# Substitutions in a minibinder against an archaeal histidine kinase

The target was a histidine kinase from Euryarchaeota, possibly a single domain of the protein. Its modelled binding site was a helical surface bordered by loops and strands.

Target sequence: MRTGISFARDWQLIKVARSLRRHDVAAPLVRRLLADAPPGLTEEITAIAGRLGEENGAALLAHTEERFDPPTLMEGLLLTWGIPCLSTDEAESEAVTITIAGEGVAAALRETFADIRVAVPYLTGYVRALQGDAVLEAGDGGSMTIRFPSRGK

Starting minibinder, 67 residues: SEEYKQIVREMANMTPEEARRVLENYSQHDVLMFYFYAKQLYKANGYDKRYKILIQVIKEVLHEMQQ

Here is the predicted structure of the unmutated complex.
Amino acid sequence: MRTGISFARDWQLIKVARSLRRHDVAAPLVRRLLADAPPGLTEEITAIAGRLGEENGAALLAHTEERFDPPTLMEGLLLTWGIPCLSTDEAESEAVTITIAGEGVAAALRETFADIRVAVPYLTGYVRALQGDAVLEAGDGGSMTIRFPSRGK
Amino acid sequence: SEEYKQIVREMANMTPEEARRVLENYSQHDVLMFYFYAKQLYKANGYDKRYKILIQVIKEVLHEMQQ
């Protein structure tokens, strides 16, 4: 059985590990590049983000043993990325809309995606890989809406 | 798989507090699989309130795992 001192030290190590994870090099690097980038470089970064999203979405589908509905997969992934969302799926609709509120989006995407100019093309590529006719739209106040039309089949 | 589904069915019959204690013993990957299967069972069982409640508990646990 660990002593109280050992327990307190373990808790501090857990907090430090969480803090170190928040200092991911990738997001801060991309953010600084975008801040100083000429327009051509920004466009290239945006395009790469889109392709990466498409690749990762396709990879998810390829490795899933069970066929889950694309909106369910998307909701789960947003939750694991720490991005809260609301879904009409609980409204018993065949078509599903996922809404991500603007204030929460800005904070979470900054830590995960560095910048909205990376997040939007990445997520667009991702959702289209899950369901080809899915649409991601940026809304007022930085909100995002993802629409999965009814598949009918 | 069927193992995940069975665990989800069992958790749907627990109180939210009991289900949370079960979920806290699983990896993020397993809890994500529980989320997927809970959504599936929710619809398959005619949008049963038990699964709706469980889905909310799972969402809370997944959110906490991000911190």

The site ran from target Phe68 past Thr72 and Gly76 to Leu79 and Thr80, flanked by the acidic Asp69, Glu75 and Asp89. The binder faced it mainly with helices 3 and 4. Each design made one binder substitution in the running best, initially the starting sequence. All structures and binding effects were computed, not measured.

## Helix 3 and the C-terminal end

With tyrosine in place of Phe36, the running best was matched as a predicted binder. The ring still lay against target Phe68, Thr72, Leu73 and Gly76, and the hydroxyl added a hydrogen bond to the Leu73 backbone. That bond may only have repaid the cost of removing the hydroxyl from water. Phenylalanine stayed.

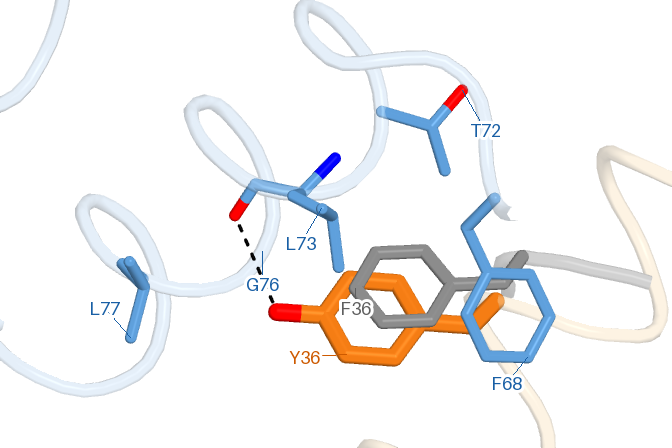
Tyrosine (orange) in place of Phe36 (gray), with target Phe68, Thr72, Leu73 and Gly76 (blue). Only one of the repeated predictions is pictured each time, with dashes for its possible hydrogen bonds; a bond that most other predictions lack is treated as absent in the text.

For methionine in place of Gln66, predicted binding was steady. Near the end of helix 4, glutamine had touched target Thr80 and Gly82 and hydrogen-bonded to the Thr80 backbone. Methionine kept only the Thr80 packing, suggesting that the bond was dispensable, and was not adopted.

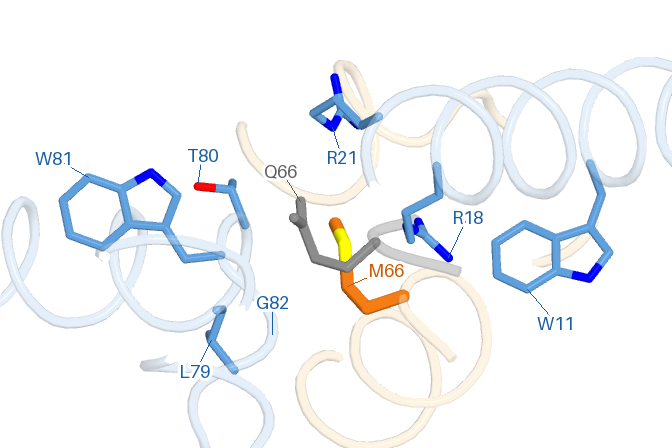
Methionine in place of Gln66, with target Thr80 and Gly82.

The binder bearing leucine in place of Phe36 was predicted to outperform the running best. Leucine kept target Phe68 and Thr72 but gave up Leu73 and Gly76. Elsewhere, binder His29 met target Trp11, and binder Leu32 left target Thr80. A smaller nonpolar side chain may have let helix 3 settle more comfortably. Leu36 was carried forward.

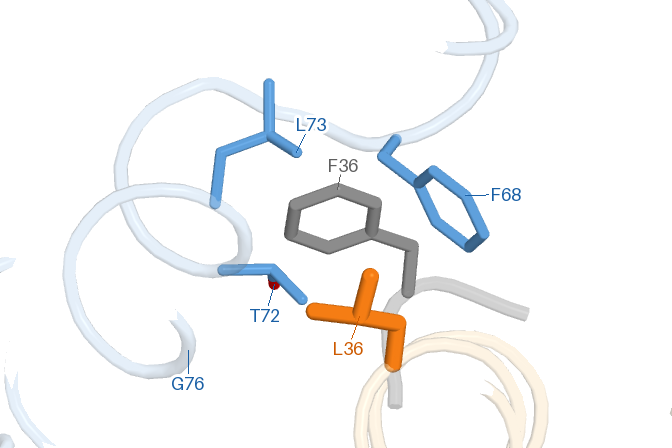
Leucine in place of Phe36, with target Phe68, Thr72, Leu73 and Gly76.

Carrying aspartate in place of Tyr37, the binder formed a far weaker predicted interaction than the running best. This helix 3 tyrosine had rested against target Phe68, whereas the variant could not be placed reliably. Trading an aromatic contact for a negative charge near an acidic surface was a plausible cause.

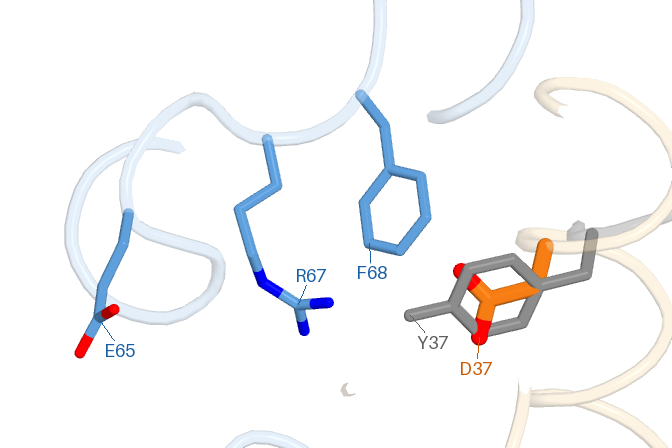
Aspartate in place of Tyr37, with target Glu65, Arg67 and Phe68.

With lysine in place of Tyr35, the running best remained the better predicted binder. From helix 3, tyrosine had hydrogen-bonded to target Glu75 and leaned on Leu79. Lysine could in principle pair with the glutamate, but no dependable binding mode emerged, perhaps because a flexible, charged chain replaced the ring's packing poorly.

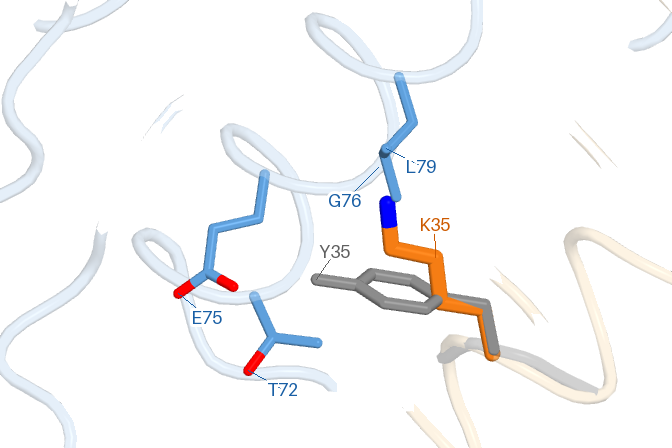
Lysine in place of Tyr35, laid onto the earlier design's pose, with target Glu75 and Leu79.

## The interface edges and the face of helix 3

For methionine in place of Tyr47, predicted binding was lower. This loop tyrosine had lain against target Glu90 and Ala91, while methionine found no lasting partner. The binder shifted, its His29 left target Trp11, and its Lys43 lost a salt bridge to target Asp89. A flat ring may have steadied this edge.

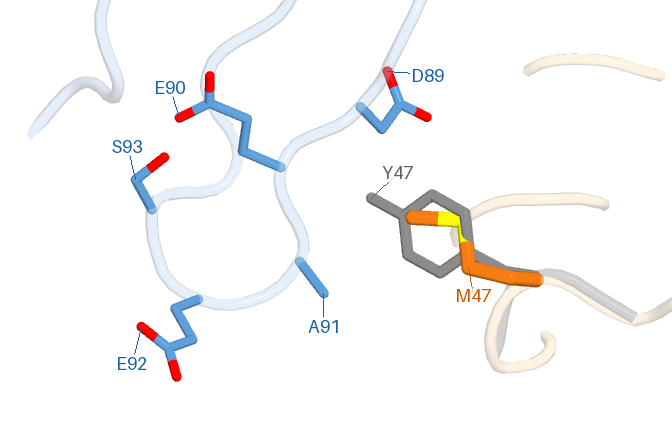
Methionine in place of Tyr47, with target Asp89, Glu90 and Ala91.

The binder bearing phenylalanine in place of Gln66 performed like the running best in the predictions. Glutamine's hydrogen bond, by now to the backbone of target Leu79, gave way to packing on Thr80. The binder moved, and its Tyr26 reached target Thr3. The exchange appeared even, and Gln66 stayed.

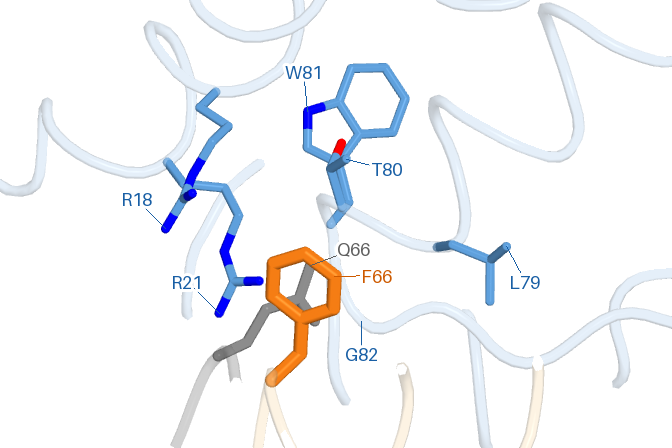
Phenylalanine in place of Gln66, with target Leu79 and Thr80.

Carrying isoleucine in place of Leu36, the binder formed a weaker predicted interaction. Leucine had fitted against target Phe68 and Thr72, but the variant's placement was uncertain. Because isoleucine has the same size and branches closer to the backbone, side-chain shape or its poorer suitability for a helix probably mattered.

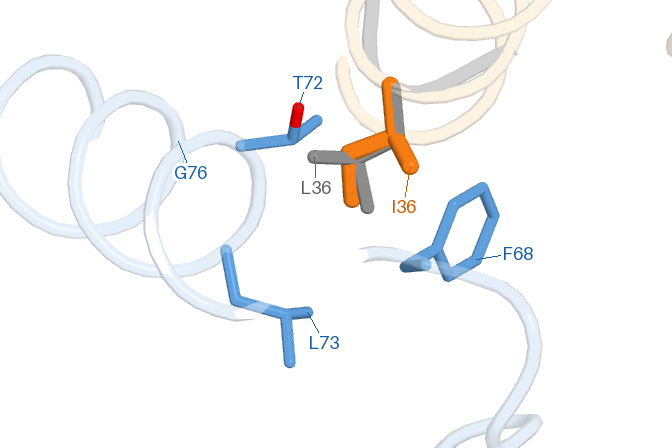
Isoleucine in place of Leu36, laid onto the earlier design's pose, with target Phe68 and Thr72.

With methionine in place of Leu32, the running best kept its predicted lead. This helix 3 position retained target Gly76 but exchanged Ile14 for Thr80, and binder Tyr47 lost touch with target Glu90. The more flexible methionine may have packed less firmly than leucine had against the nonpolar isoleucine.

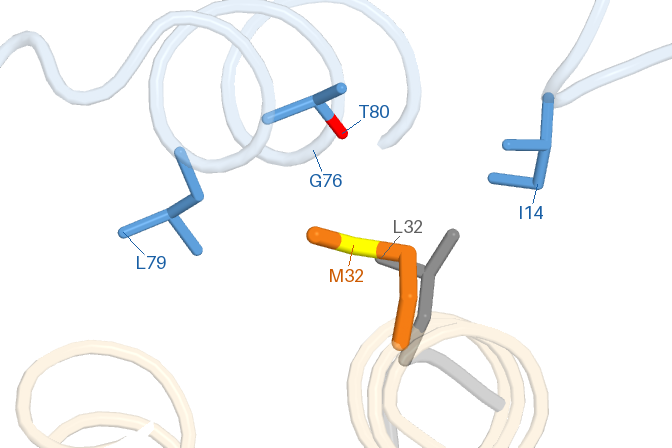
Methionine in place of Leu32, with target Ile14, Gly76 and Thr80.

For histidine in place of Leu36, predicted binding was far lower. Leucine's contacts with target Phe68 and Thr72 gave way to a poorly defined complex. A polar imidazole ring is costly to bury without hydrogen-bond partners, which probably made it a bad match for this patch.

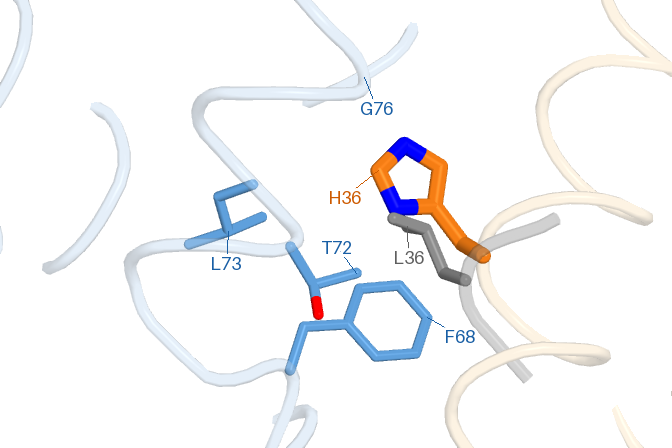
Histidine in place of Leu36, with target Phe68 and Thr72.

The binder bearing glutamate in place of Lys43 was predicted to underperform the running best. This helix 3 lysine had formed salt bridges with target Asp69 and Asp89. The variant had no trustworthy pose, but reversing the charge would be expected to turn that attraction into repulsion.

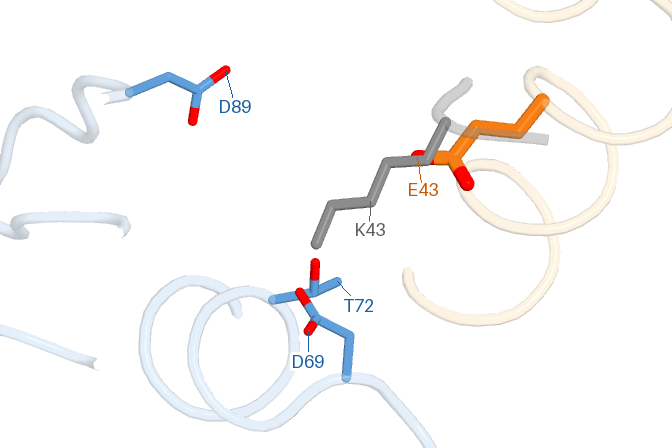
Glutamate in place of Lys43, with target Asp69 and Asp89.

Carrying arginine in place of His29, the binder formed a predicted interaction that matched that of the running best. Histidine, early in helix 3, had touched target Phe7 and Trp11, whereas arginine made no persistent contact. That packing therefore seemed to contribute little. His29 was retained.

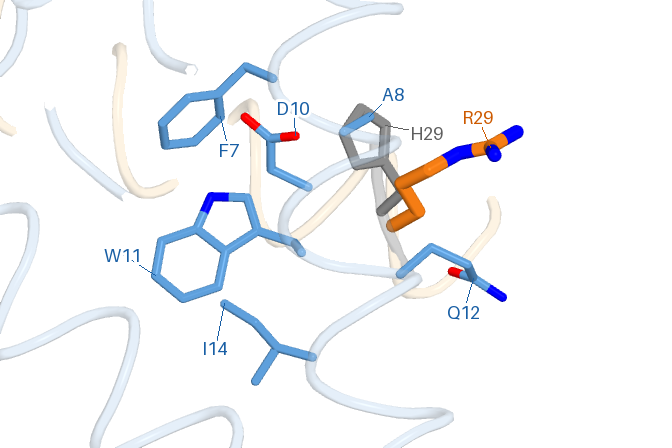
Arginine in place of His29, with target Phe7 and Trp11.

## The surface around target Leu79 and the binder's loops

With phenylalanine in place of Tyr35, the running best was far outperformed as a predicted binder. The hydrogen bond to target Glu75 disappeared, and the ring covered Glu75 and Gly76 as well as Leu79. As the binder shifted, its Lys59 formed a salt bridge with target Glu75, its Leu62 met target Leu79, and its Gln66 touched target Gly82, although its His29 left target Trp11. Removing the hydroxyl may have let the ring settle over the glycine, which has no side chain to obstruct it, and drawn helix 4 closer. Phe35 was carried forward.

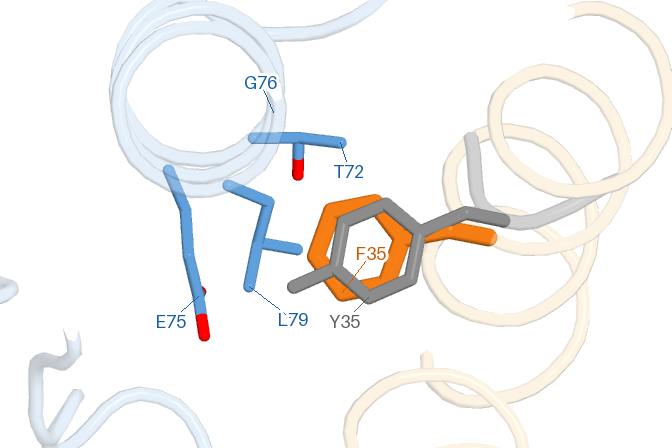
Phenylalanine in place of Tyr35, with target Glu75, Gly76 and Leu79.

For serine in place of Phe35, predicted binding was lower. Where the ring had spanned target Glu75, Gly76 and Leu79, serine only grazed Leu79 and was probably too small to fill the space. Binder Tyr47 also lost its hydrogen bond to the target Ala91 backbone, binder Lys52 its salt bridge to target Glu90, and binder Gln66 its contact with target Gly82.

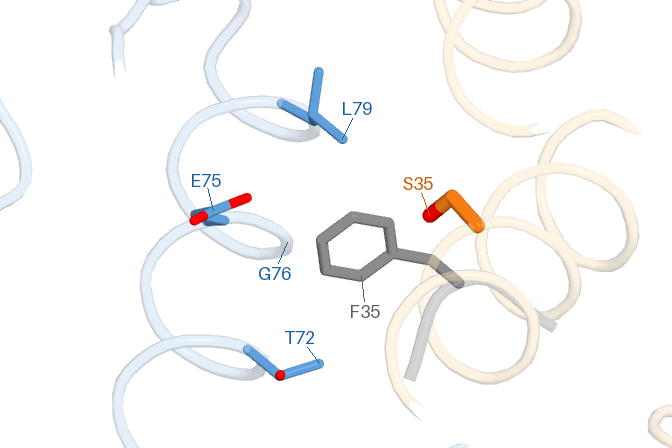
Serine in place of Phe35, with target Glu75, Gly76 and Leu79.

The binder bearing tryptophan in place of Tyr47 was predicted to perform like the running best. Tyrosine had lain along target Glu90, Ala91 and Glu92, hydrogen-bonding to the Ala91 backbone. Tryptophan kept Glu90 and bonded to the target Asp89 backbone instead. This apparently offset the loss of binder Tyr42's hydrogen bond to the target Glu90 backbone and binder Lys43's salt bridge to target Asp89. Tyr47 stayed.

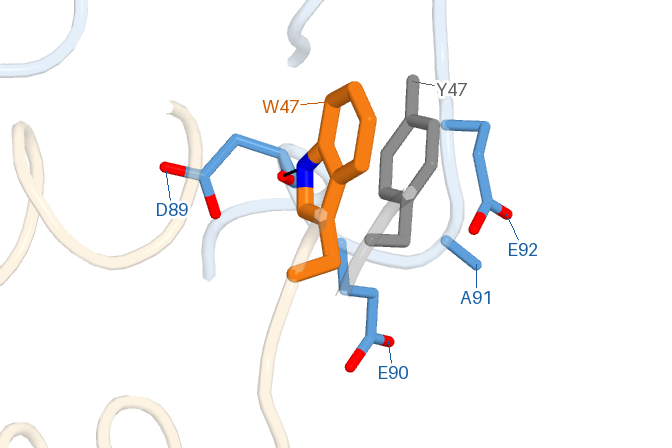
Tryptophan in place of Tyr47, with target Asp89, Glu90, Ala91 and Glu92.

Carrying asparagine in place of Phe35, the binder formed a far weaker predicted interaction, and its position on the target was unresolved. A short, polar amide presumably could not reproduce the ring's broad contact with target Glu75, Gly76 and Leu79.

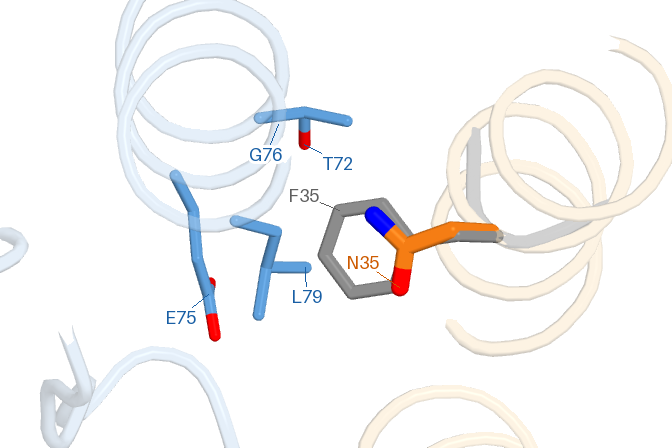
Asparagine in place of Phe35, laid onto the earlier design's pose, with target Glu75, Gly76 and Leu79.

With leucine in place of Phe35, the running best remained by far the better predicted binder. No convincing complex emerged, suggesting that the surface over target Gly76 suited a flat ring and that hydrophobicity alone was insufficient. The contacts did not explain why leucine and asparagine cost more than serine.

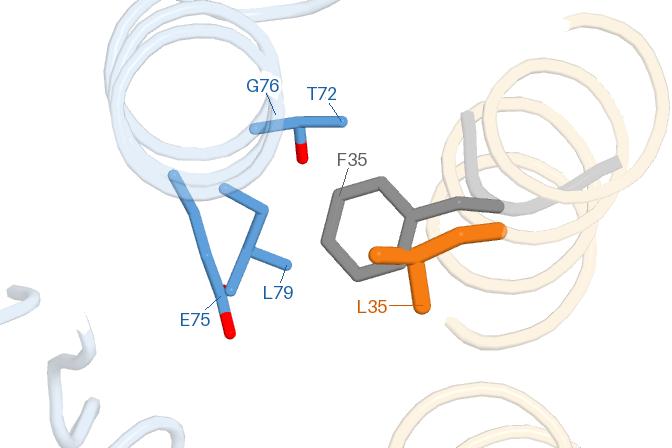
Leucine in place of Phe35, with target Glu75, Gly76 and Leu79.

For asparagine in place of Gln67, predicted binding was steady. Neither amide engaged the target consistently from the binder's C-terminus, which may explain the tolerance, although the pose moved and binder Tyr47 lost its hydrogen bond to the target Ala91 backbone. Gln67 was kept.

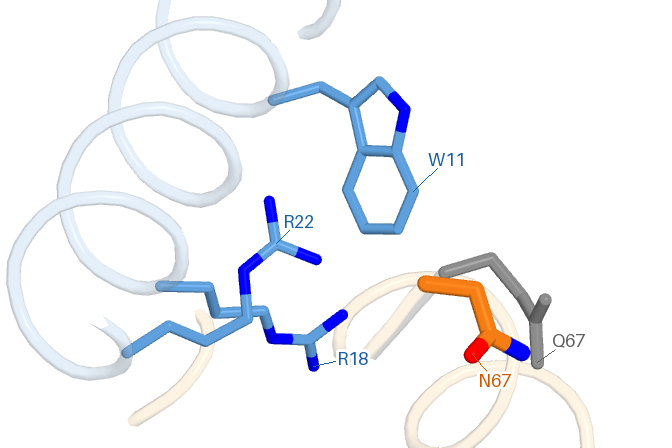
Asparagine in place of Gln67, with target Trp11, Arg18 and Arg22.

The binder bearing tyrosine in place of Leu62 was predicted to outperform the running best by a wide margin. From helix 4, leucine had reached only target Leu79, whereas tyrosine also covered Thr80. In the shifted pose, binder Lys39 gained a hydrogen bond to target Ser87, binder Gln40 lost its bond to target Glu66, and binder Tyr42 lost its packing and backbone hydrogen bond with target Glu90. The larger ring's wider coverage of the target helix may have outweighed those losses. Tyr62 was carried forward.

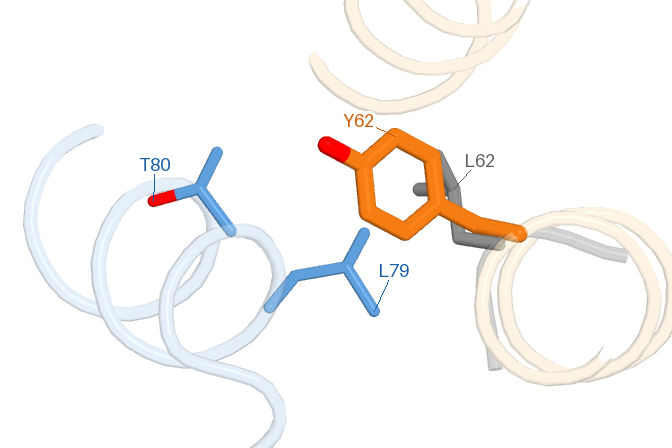
Tyrosine in place of Leu62, with target Leu79 and Thr80.

## The whole interface

The best design overall combined phenylalanine in place of Tyr35, leucine in place of Phe36 and tyrosine in place of Leu62. Its predicted binding was far better than that of the start, and its interface was modelled with confidence.

Final sequence: SEEYKQIVREMANMTPEEARRVLENYSQHDVLMFFLYAKQLYKANGYDKRYKILIQVIKEVYHEMQQ

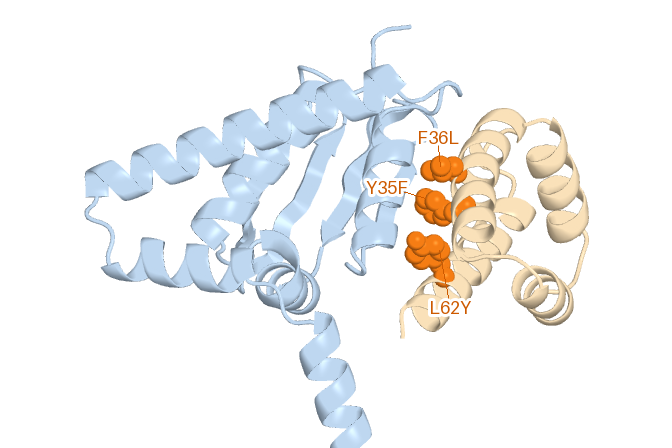
The final complex, with the target in pale blue, the binder in pale orange and the side chains that differ from the start as orange spheres.

The predictions favored a closely fitted, largely nonpolar core on binder helix 3. Position 35 did best with phenylalanine over target Gly76 and Leu79, and position 36 with leucine against target Phe68 and Thr72, flanked by binder Leu32 and Tyr37. On helix 4, tyrosine at position 62 extended the packing across target Leu79 and Thr80.

Around that core, the predictions favored an aromatic ring at binder position 47 and positive charge facing the target's acids. Binder Lys39, Lys43 and Lys59 supplied the salt bridges, although only Lys43 was varied. Binder positions 29, 66 and 67 tolerated the substitutions tried. The changes to avoid were acids at 37 or 43, non-aromatic side chains at 35, isoleucine or histidine at 36, and methionine at 32 or 47.